Designing a minibinder for an HPF/RaiA family protein

How does a small helical protein hold on to a surface where hydrophobic side chains lie among lysines, arginine and acidic residues? Covering nonpolar atoms is generally favorable, but any charged group pulled away from water needs a partner in return. That is the problem posed by this site on the target, an HPF/RaiA family ribosome-associated protein from a Saprospiraceae bacterium.

Target sequence: MQIIIHEGNAAHETVYPLLENGLKKFENWNPQVISAEVFCRELAGSVPENKQVEIKLNIPGQDLFVSSHKSHYEVAAKDALDKLRRQMRRRKDQLKKTL

Starting binder, 63 residues: LKKIIYKIIEKYMDEAASIAMENGFRNKITEIFLKSDDKDEYINKIADVVMSNPELMKKILSL

A model of the two together, with the target as the first chain:
Amino acid sequence: MQIIIHEGNAAHETVYPLLENGLKKFENWNPQVISAEVFCRELAGSVPENKQVEIKLNIPGQDLFVSSHKSHYEVAAKDALDKLRRQMRRRKDQLKKTL
Amino acid sequence: LKKIIYKIIEKYMDEAASIAMENGFRNKITEIFLKSDDKDEYINKIADVVMSNPELMKKILSL
């Protein structure tokens, strides 16, 4: 799996390892994933939960997309990875039902 | 008391992690996220951090 991380203004020392480690673990259980692209950005406005992490997975047949925005990029990254795991599990369960 | 803190963190996990990070535990929360894949595991670890810090516990109990 190719991993591309656009950190924006996120702290490299904490956010990069969280995303890279989480995506490598995700690949171990989902070898069909071709690439993952991550976008870290600060949302406009004065709201406290304005740190956004988006993850785009390129998978044969259908891409997956998750988004999270929290007060810290580290929390948003963890939440986005958790959402990604849940979406993939749900997709696998639905495939079993149609077989 | 730990049971109460655990249930609050289970319900408000993202908010609890953010409060801890704002109160000097950014590196500890990051380490917990890196080392824990299971949701129950990192809720327990965050609860331990909260219970060892009275000021943090006060903020978490007001969630």
């Amino acid at each position: 799996m190719q991993i591309i991380i656009h950190e924006g203004n996120a702290a490299h020392e904490t956010v990069y390892p969280l995303l890279e480690n989480g995506l490598k673990k995700f690949e171990n259980w989902n070898p069909q994933v071709i690439s993952a692209e991550v976008f870290c950005r600060e949302l406009a406005g004065s709201v406290p939960e304005n740190k956004q992490v988006e993850i785009k997975l390129n998978i044969p047949g259908q891409d997956l997309f998750v988004s999270s925005h929290k007060s810290h990029y580290e929390v948003a990254a963890k939440d986005a990875l958790d959402k990604l795991r849940r979406q993939m599990r749900r997709r696998k369960d639905q495939l079993k039902k149609t077989l | 008391l730990k049971k109460i803190i655990y249930k609050i963190i289970e319900k408000y996990m993202d908010e609890a992690a953010s409060i801890a990070m704002e109160n000097g535990f950014r590196n500890k929360i990051t380490e917990i996220f890196l080392k824990s894949d299971d949701k129950d595991e990192y809720i327990n670890k965050i609860a331990d951090v909260v219970m060892s810090n009275p000021e943090l516990m006060k903020k978490i109990l007001s969630l």

The structures and outcomes here are all computed, so each verdict reflects a prediction and not a laboratory measurement. Each variant is compared with the template, meaning the best design so far, and every substitution is in the binder.

What happens when D38E lengthens an acidic side chain in the loop after the binder's third helix? Predicted binding is weaker, and the template is kept. Asp38 has no consistent contact with the target, while the Glu38 variant cannot be placed with confidence. The contacts do not explain the loss.

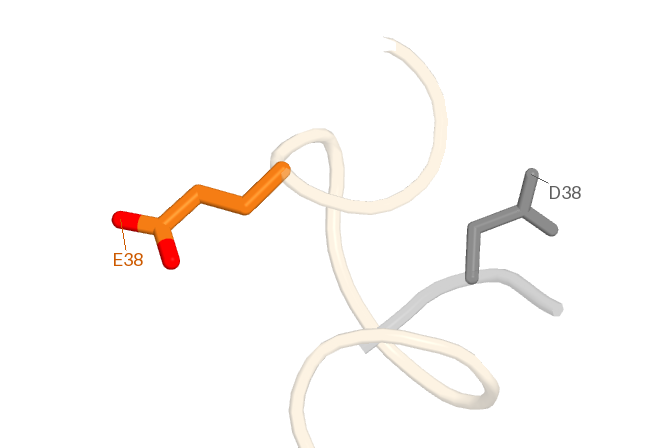
D38E is overlaid on the template's pose with the old side chain gray and the new one orange; target residues, blue in close-ups, are too distant to appear here. These views use one predicted model apiece and draw its polar contacts as dashes; the discussion ignores those that don't recur across predictions.

How does F33Q, in the third helix, fare? Predicted binding is far weaker, so Phe33 stays. Its ring rests against the target's Glu74, Val75 and Lys78, whereas the glutamine variant has no reliable binding position. Glutamate and lysine have nonpolar stems beneath their charges, and a flat ring probably covers these and the valine better than a polar amide can.

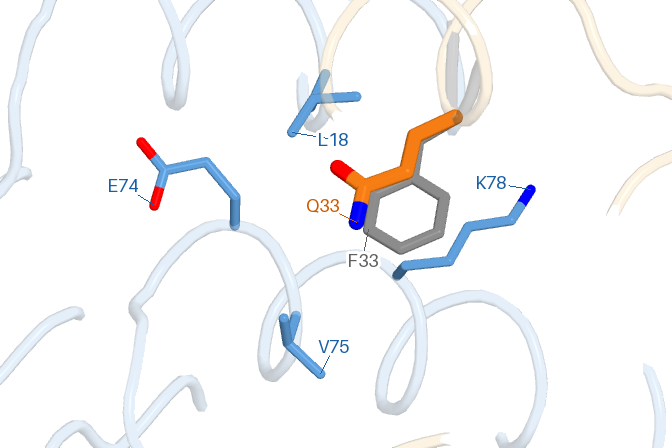
F33Q is overlaid on the template's pose beside target Leu18, Glu74, Val75 and Lys78.

What follows from M21T+F33K, which alters both the second and third helices? The pair makes predicted binding far weaker and is discarded. In the template, Met21 lies against target His72 and Glu74, and Phe33 also touches Glu74. No dependable complex emerges for the variant. Making two hydrophobic contact residues polar is a plausible cause, although their shares cannot be separated.

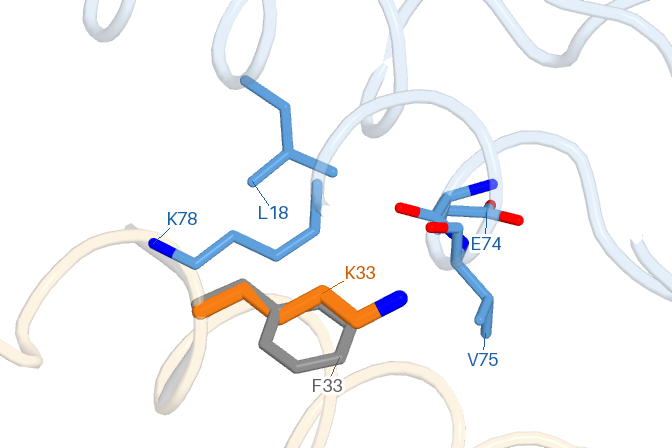
The F33K substitution of M21T+F33K is shown on the template's pose with target Leu18, Glu74, Val75 and Lys78.

What does M21L+S36W do? Predicted binding is stronger, and this variant becomes the template. Binder Leu21 touches target His72 and Glu74 as methionine does, and Trp36, in the loop, keeps serine's backbone hydrogen bond to target Lys78. Leucine may offer similar packing with less flexibility, but the partners are unchanged, and neither substitution can be credited alone.

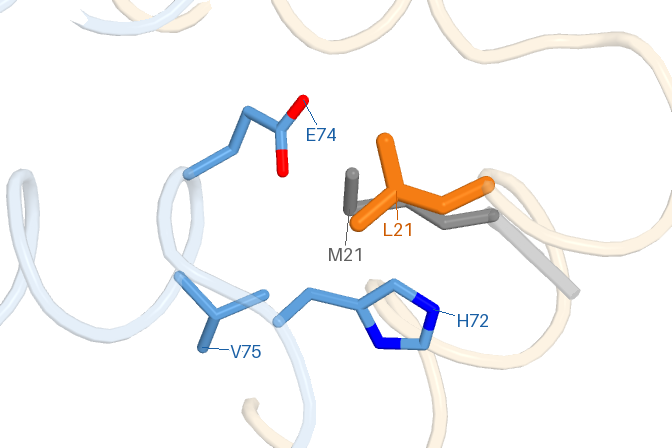
The M21L substitution of M21L+S36W appears beside target His72, Glu74 and Val75.

How does the new template respond to L21V+R26E? Its predicted binding becomes weaker, and neither substitution is retained. The shorter Val21 still reaches target His72 but loses Glu74. In the third helix, Glu26 keeps arginine's contact with target Thr14 but gives up the salt bridge to Glu74. Binder Leu34 also leaves target Pro17, and Trp36 loses its bond to target Lys78. Reduced packing and a negative charge near the target's glutamate could both contribute.

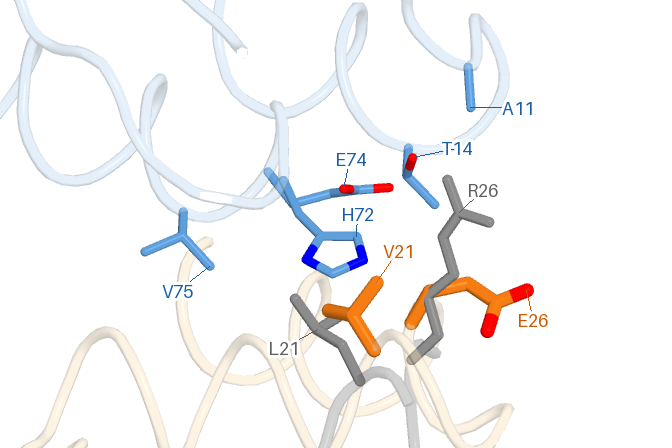
L21V+R26E is shown with target Ala11, Thr14, His72, Glu74 and Val75.

What is the effect of L34V, near the end of the third helix? The result is stronger predicted binding, so Val34 joins the template. Leucine contacts target Pro17, Leu18 and Asn21; valine keeps the latter two, along with the backbone hydrogen bond to target Lys25. Binder Thr30 loses contact with target Leu18. Meanwhile, binder Asp37 exchanges its salt bridge with target Arg85 for a backbone hydrogen bond, and Asp38 takes up a salt bridge to that arginine. The smaller side chain may let the neighboring loop settle more favorably.

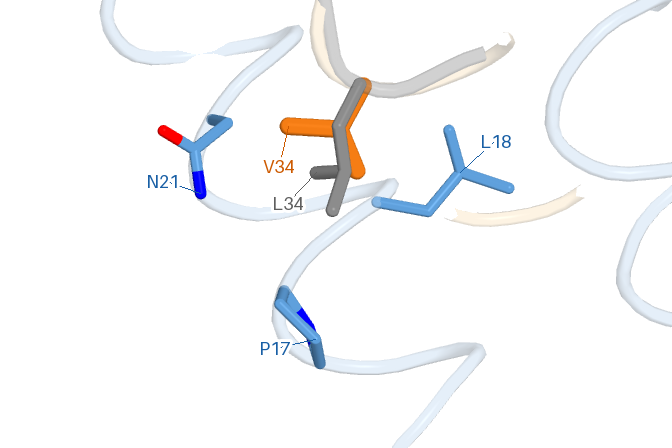
L34V is shown against target Pro17, Leu18 and Asn21.

Where does F33T+D37E leave the design? Predicted binding is far weaker, and the template stands. There, Phe33 nestles against target Leu18, Glu74 and Lys78, with a backbone hydrogen bond to Lys78. Binder Asp37 pairs with target Lys25, touches Trp29 and bonds through the backbone to Arg85. The variant yields no trustworthy arrangement. Threonine cannot span a ring's surface and glutamate shifts the charge outward, so either might be responsible.

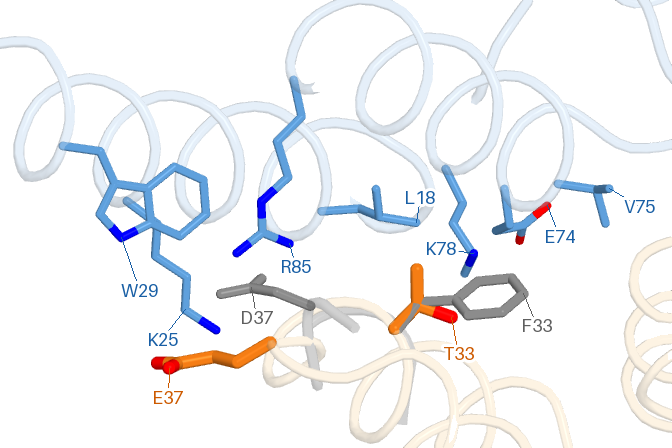
F33T+D37E appears with target Leu18, Lys25, Trp29, Glu74, Val75, Lys78 and Arg85.

What comes of F33Y, which adds a hydroxyl to the ring? Predicted binding is weaker, and phenylalanine is retained. Tyr33 preserves the contacts with target Leu18 and Lys78 but loses Glu74, and binder Tyr42 stops packing against target Asp82. A new hydrogen bond from binder Ser18 to target Ser71 and a salt bridge from binder Asp37 to target Arg85 do not compensate. The hydroxyl may keep the ring from seating as well.

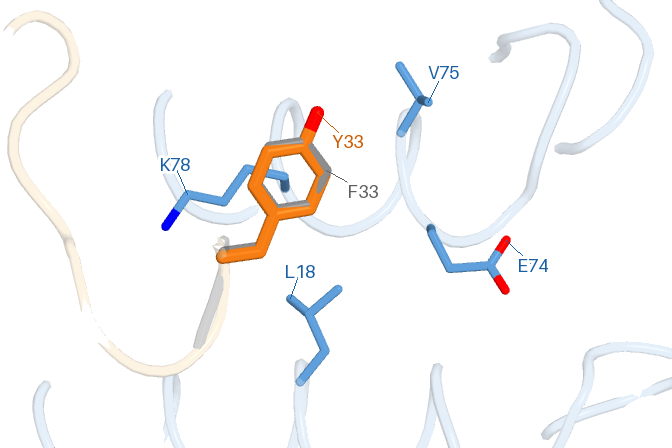
F33Y is shown among target Leu18, Glu74, Val75 and Lys78.

How does R26G+N27T, early in the third helix, compare? It gives weaker predicted binding and is set aside. Arg26 contacts target Thr14 and pairs with Glu74, while Asn27 only grazes Thr14. Neither replacement makes a lasting contact, although binder Asp37 gains a salt bridge to target Arg85. The lost contacts may matter, as may glycine's tendency to loosen a helix, but the two substitutions are not separated here.

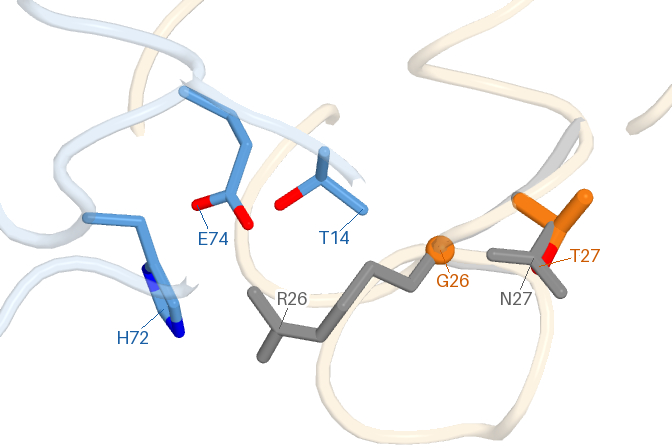
R26G+N27T appears near target Thr14, His72 and Glu74.

What does F33K do on its own? Predicted binding is far weaker, leaving the template unchanged. The ring's packing against target Leu18, Glu74 and Lys78 gives way to a complex too uncertain to interpret. Lysine might seem a partner for target Glu74, but it probably covers the nonpolar patch poorly while bringing a like charge toward Lys78.

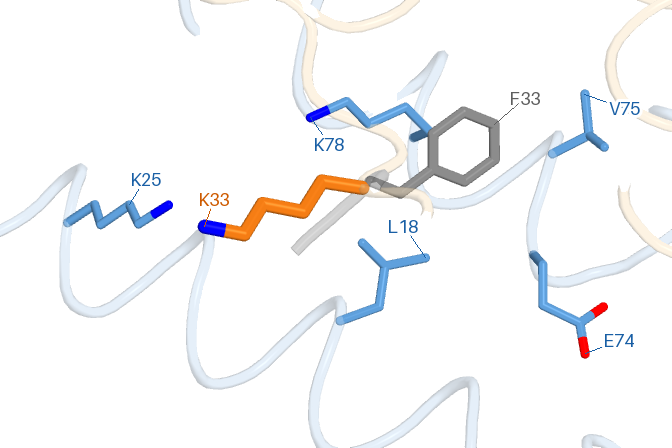
F33K is overlaid on the template's pose with target Leu18, Lys25, Glu74, Val75 and Lys78.

What changes when R26K exchanges one basic residue for another? Predicted binding is about the same, and the template keeps arginine. Lys26 still lies against target Thr14 but makes no salt bridge with Glu74. That particular bridge therefore seems dispensable, at least when a long, positively charged side chain remains.

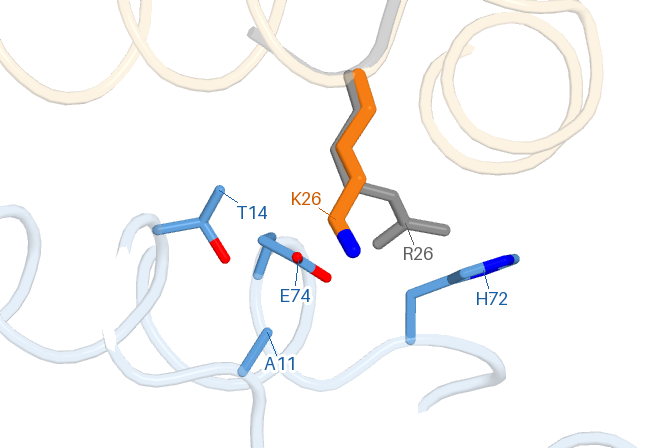
R26K is shown beside target Ala11, Thr14, His72 and Glu74.

How does the loop substitution W36P turn out? Predicted binding becomes far weaker, so Trp36 remains. Its link to target Lys78 is a backbone hydrogen bond, and the proline variant finds no convincing placement. Because serine and tryptophan both support that bond, a reasonable inference is that proline's constrained backbone disturbs the shape of the loop.

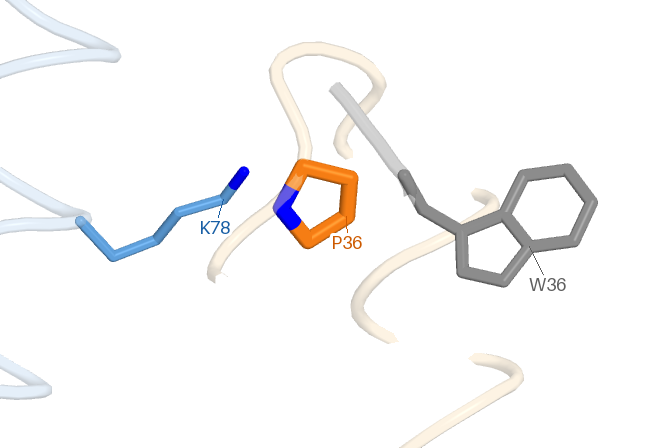
W36P is overlaid on the template's pose next to target Lys78.

What happens when F33L trades an aromatic side chain for an aliphatic one? The variant has far weaker predicted binding and is dropped. Leu33 keeps the packing against target Leu18 and Lys78 and the backbone bond, but no longer reaches Glu74. Binder Asp38 loses its salt bridge to target Arg85, while Lys35 gains a backbone hydrogen bond to target Lys25. Hydrophobicity alone seems insufficient, which points to the ring's size and flat shape.

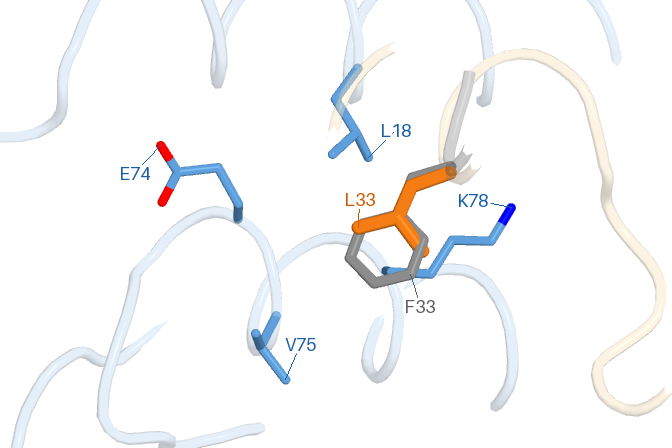
F33L appears among target Leu18, Glu74, Val75 and Lys78.

What is the outcome of R26H+F33K? Predicted binding is far weaker, and neither change is carried forward. The template's Arg26 and Phe33 both engage target Glu74, among other partners, but the variant cannot be positioned reliably. F33K alone produces a large loss, so this pair says little about histidine.

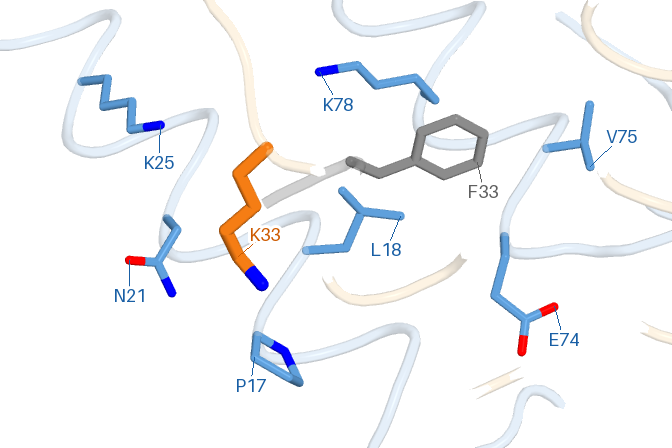
The F33K substitution of R26H+F33K is shown on the template's pose amid target residues including Leu18, Glu74, Val75 and Lys78.

What results when D37Q puts a neutral amide in the loop? Far weaker predicted binding follows, and Asp37 is kept. Aspartate engages target Lys25, Trp29 and Arg85, whereas glutamine holds no steady contact. Other links also disappear: binder Phe33's backbone bond to target Lys78, Asp38's salt bridge to target Arg85, and Tyr42's packing against target Asp82. Binder Ser18 gains a hydrogen bond to target Ser71. The short acidic side chain appears to anchor the loop on this basic surface and so support its neighbors.

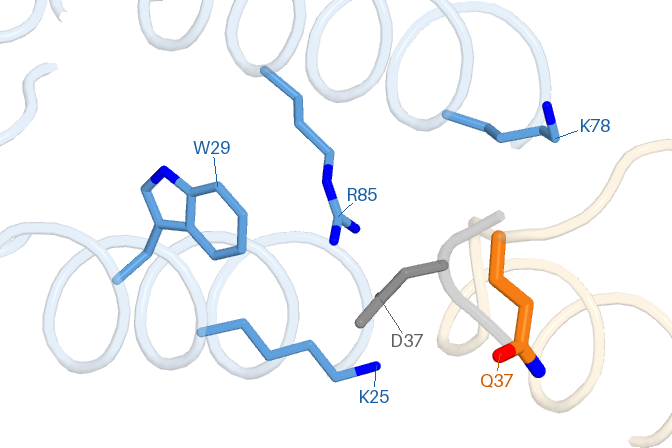
D37Q is shown with target Lys25, Trp29, Lys78 and Arg85.

How does A17V, in the second helix, affect the design? Predicted binding is stronger, and the substitution is adopted. Ala17 only brushes target Val75, whereas Val17 packs against it, and binder Asp14 gains contact with target Ser71. The added methyl groups probably fill a small nonpolar gap.

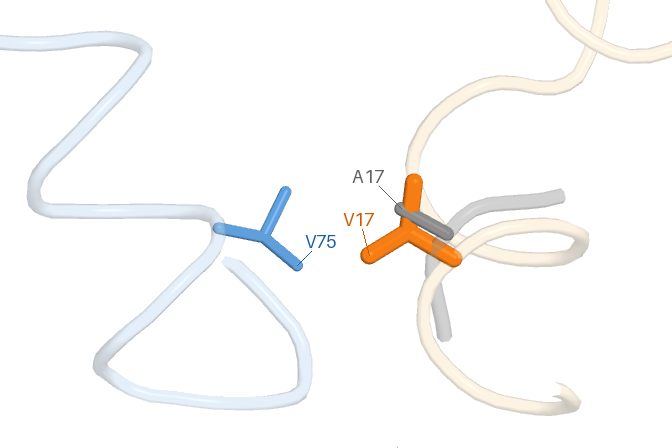
A17V is shown facing target Val75.

The best design overall carries A17V+M21L+L34V+S36W. Its predicted binding is far stronger than that of the starting binder, and its interface is modelled with confidence.

Final sequence: LKKIIYKIIEKYMDEAVSIALENGFRNKITEIFVKWDDKDEYINKIADVVMSNPELMKKILSL

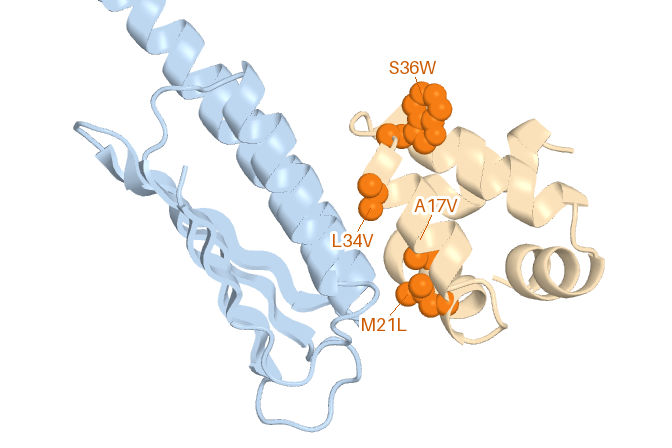
The whole final complex shows the target in pale blue and the binder in pale orange, with side chains that differ from the start as orange spheres.

For this target, the predictions favor a hydrophobic center built around phenylalanine at binder position 33, lying against target Leu18, Glu74 and Lys78. Around it they favor modest aliphatic side chains: valine at 17 for target Val75, and valine at 34 for target Leu18 and Asn21. Leucine at 21, against target His72 and Glu74, is favored together with tryptophan at 36. Toward the edges, they favor aspartates at binder positions 37 and 38 facing the basic patch of target Lys25 and Arg85, and accept arginine or lysine at 26 beside target Thr14. They disfavor replacing Phe33, even with tyrosine or leucine, as well as proline at 36, glutamine at 37 and glutamate at 38. Valine or threonine at 21 and glutamate or glycine at 26 also look best avoided, though that evidence comes only from paired substitutions.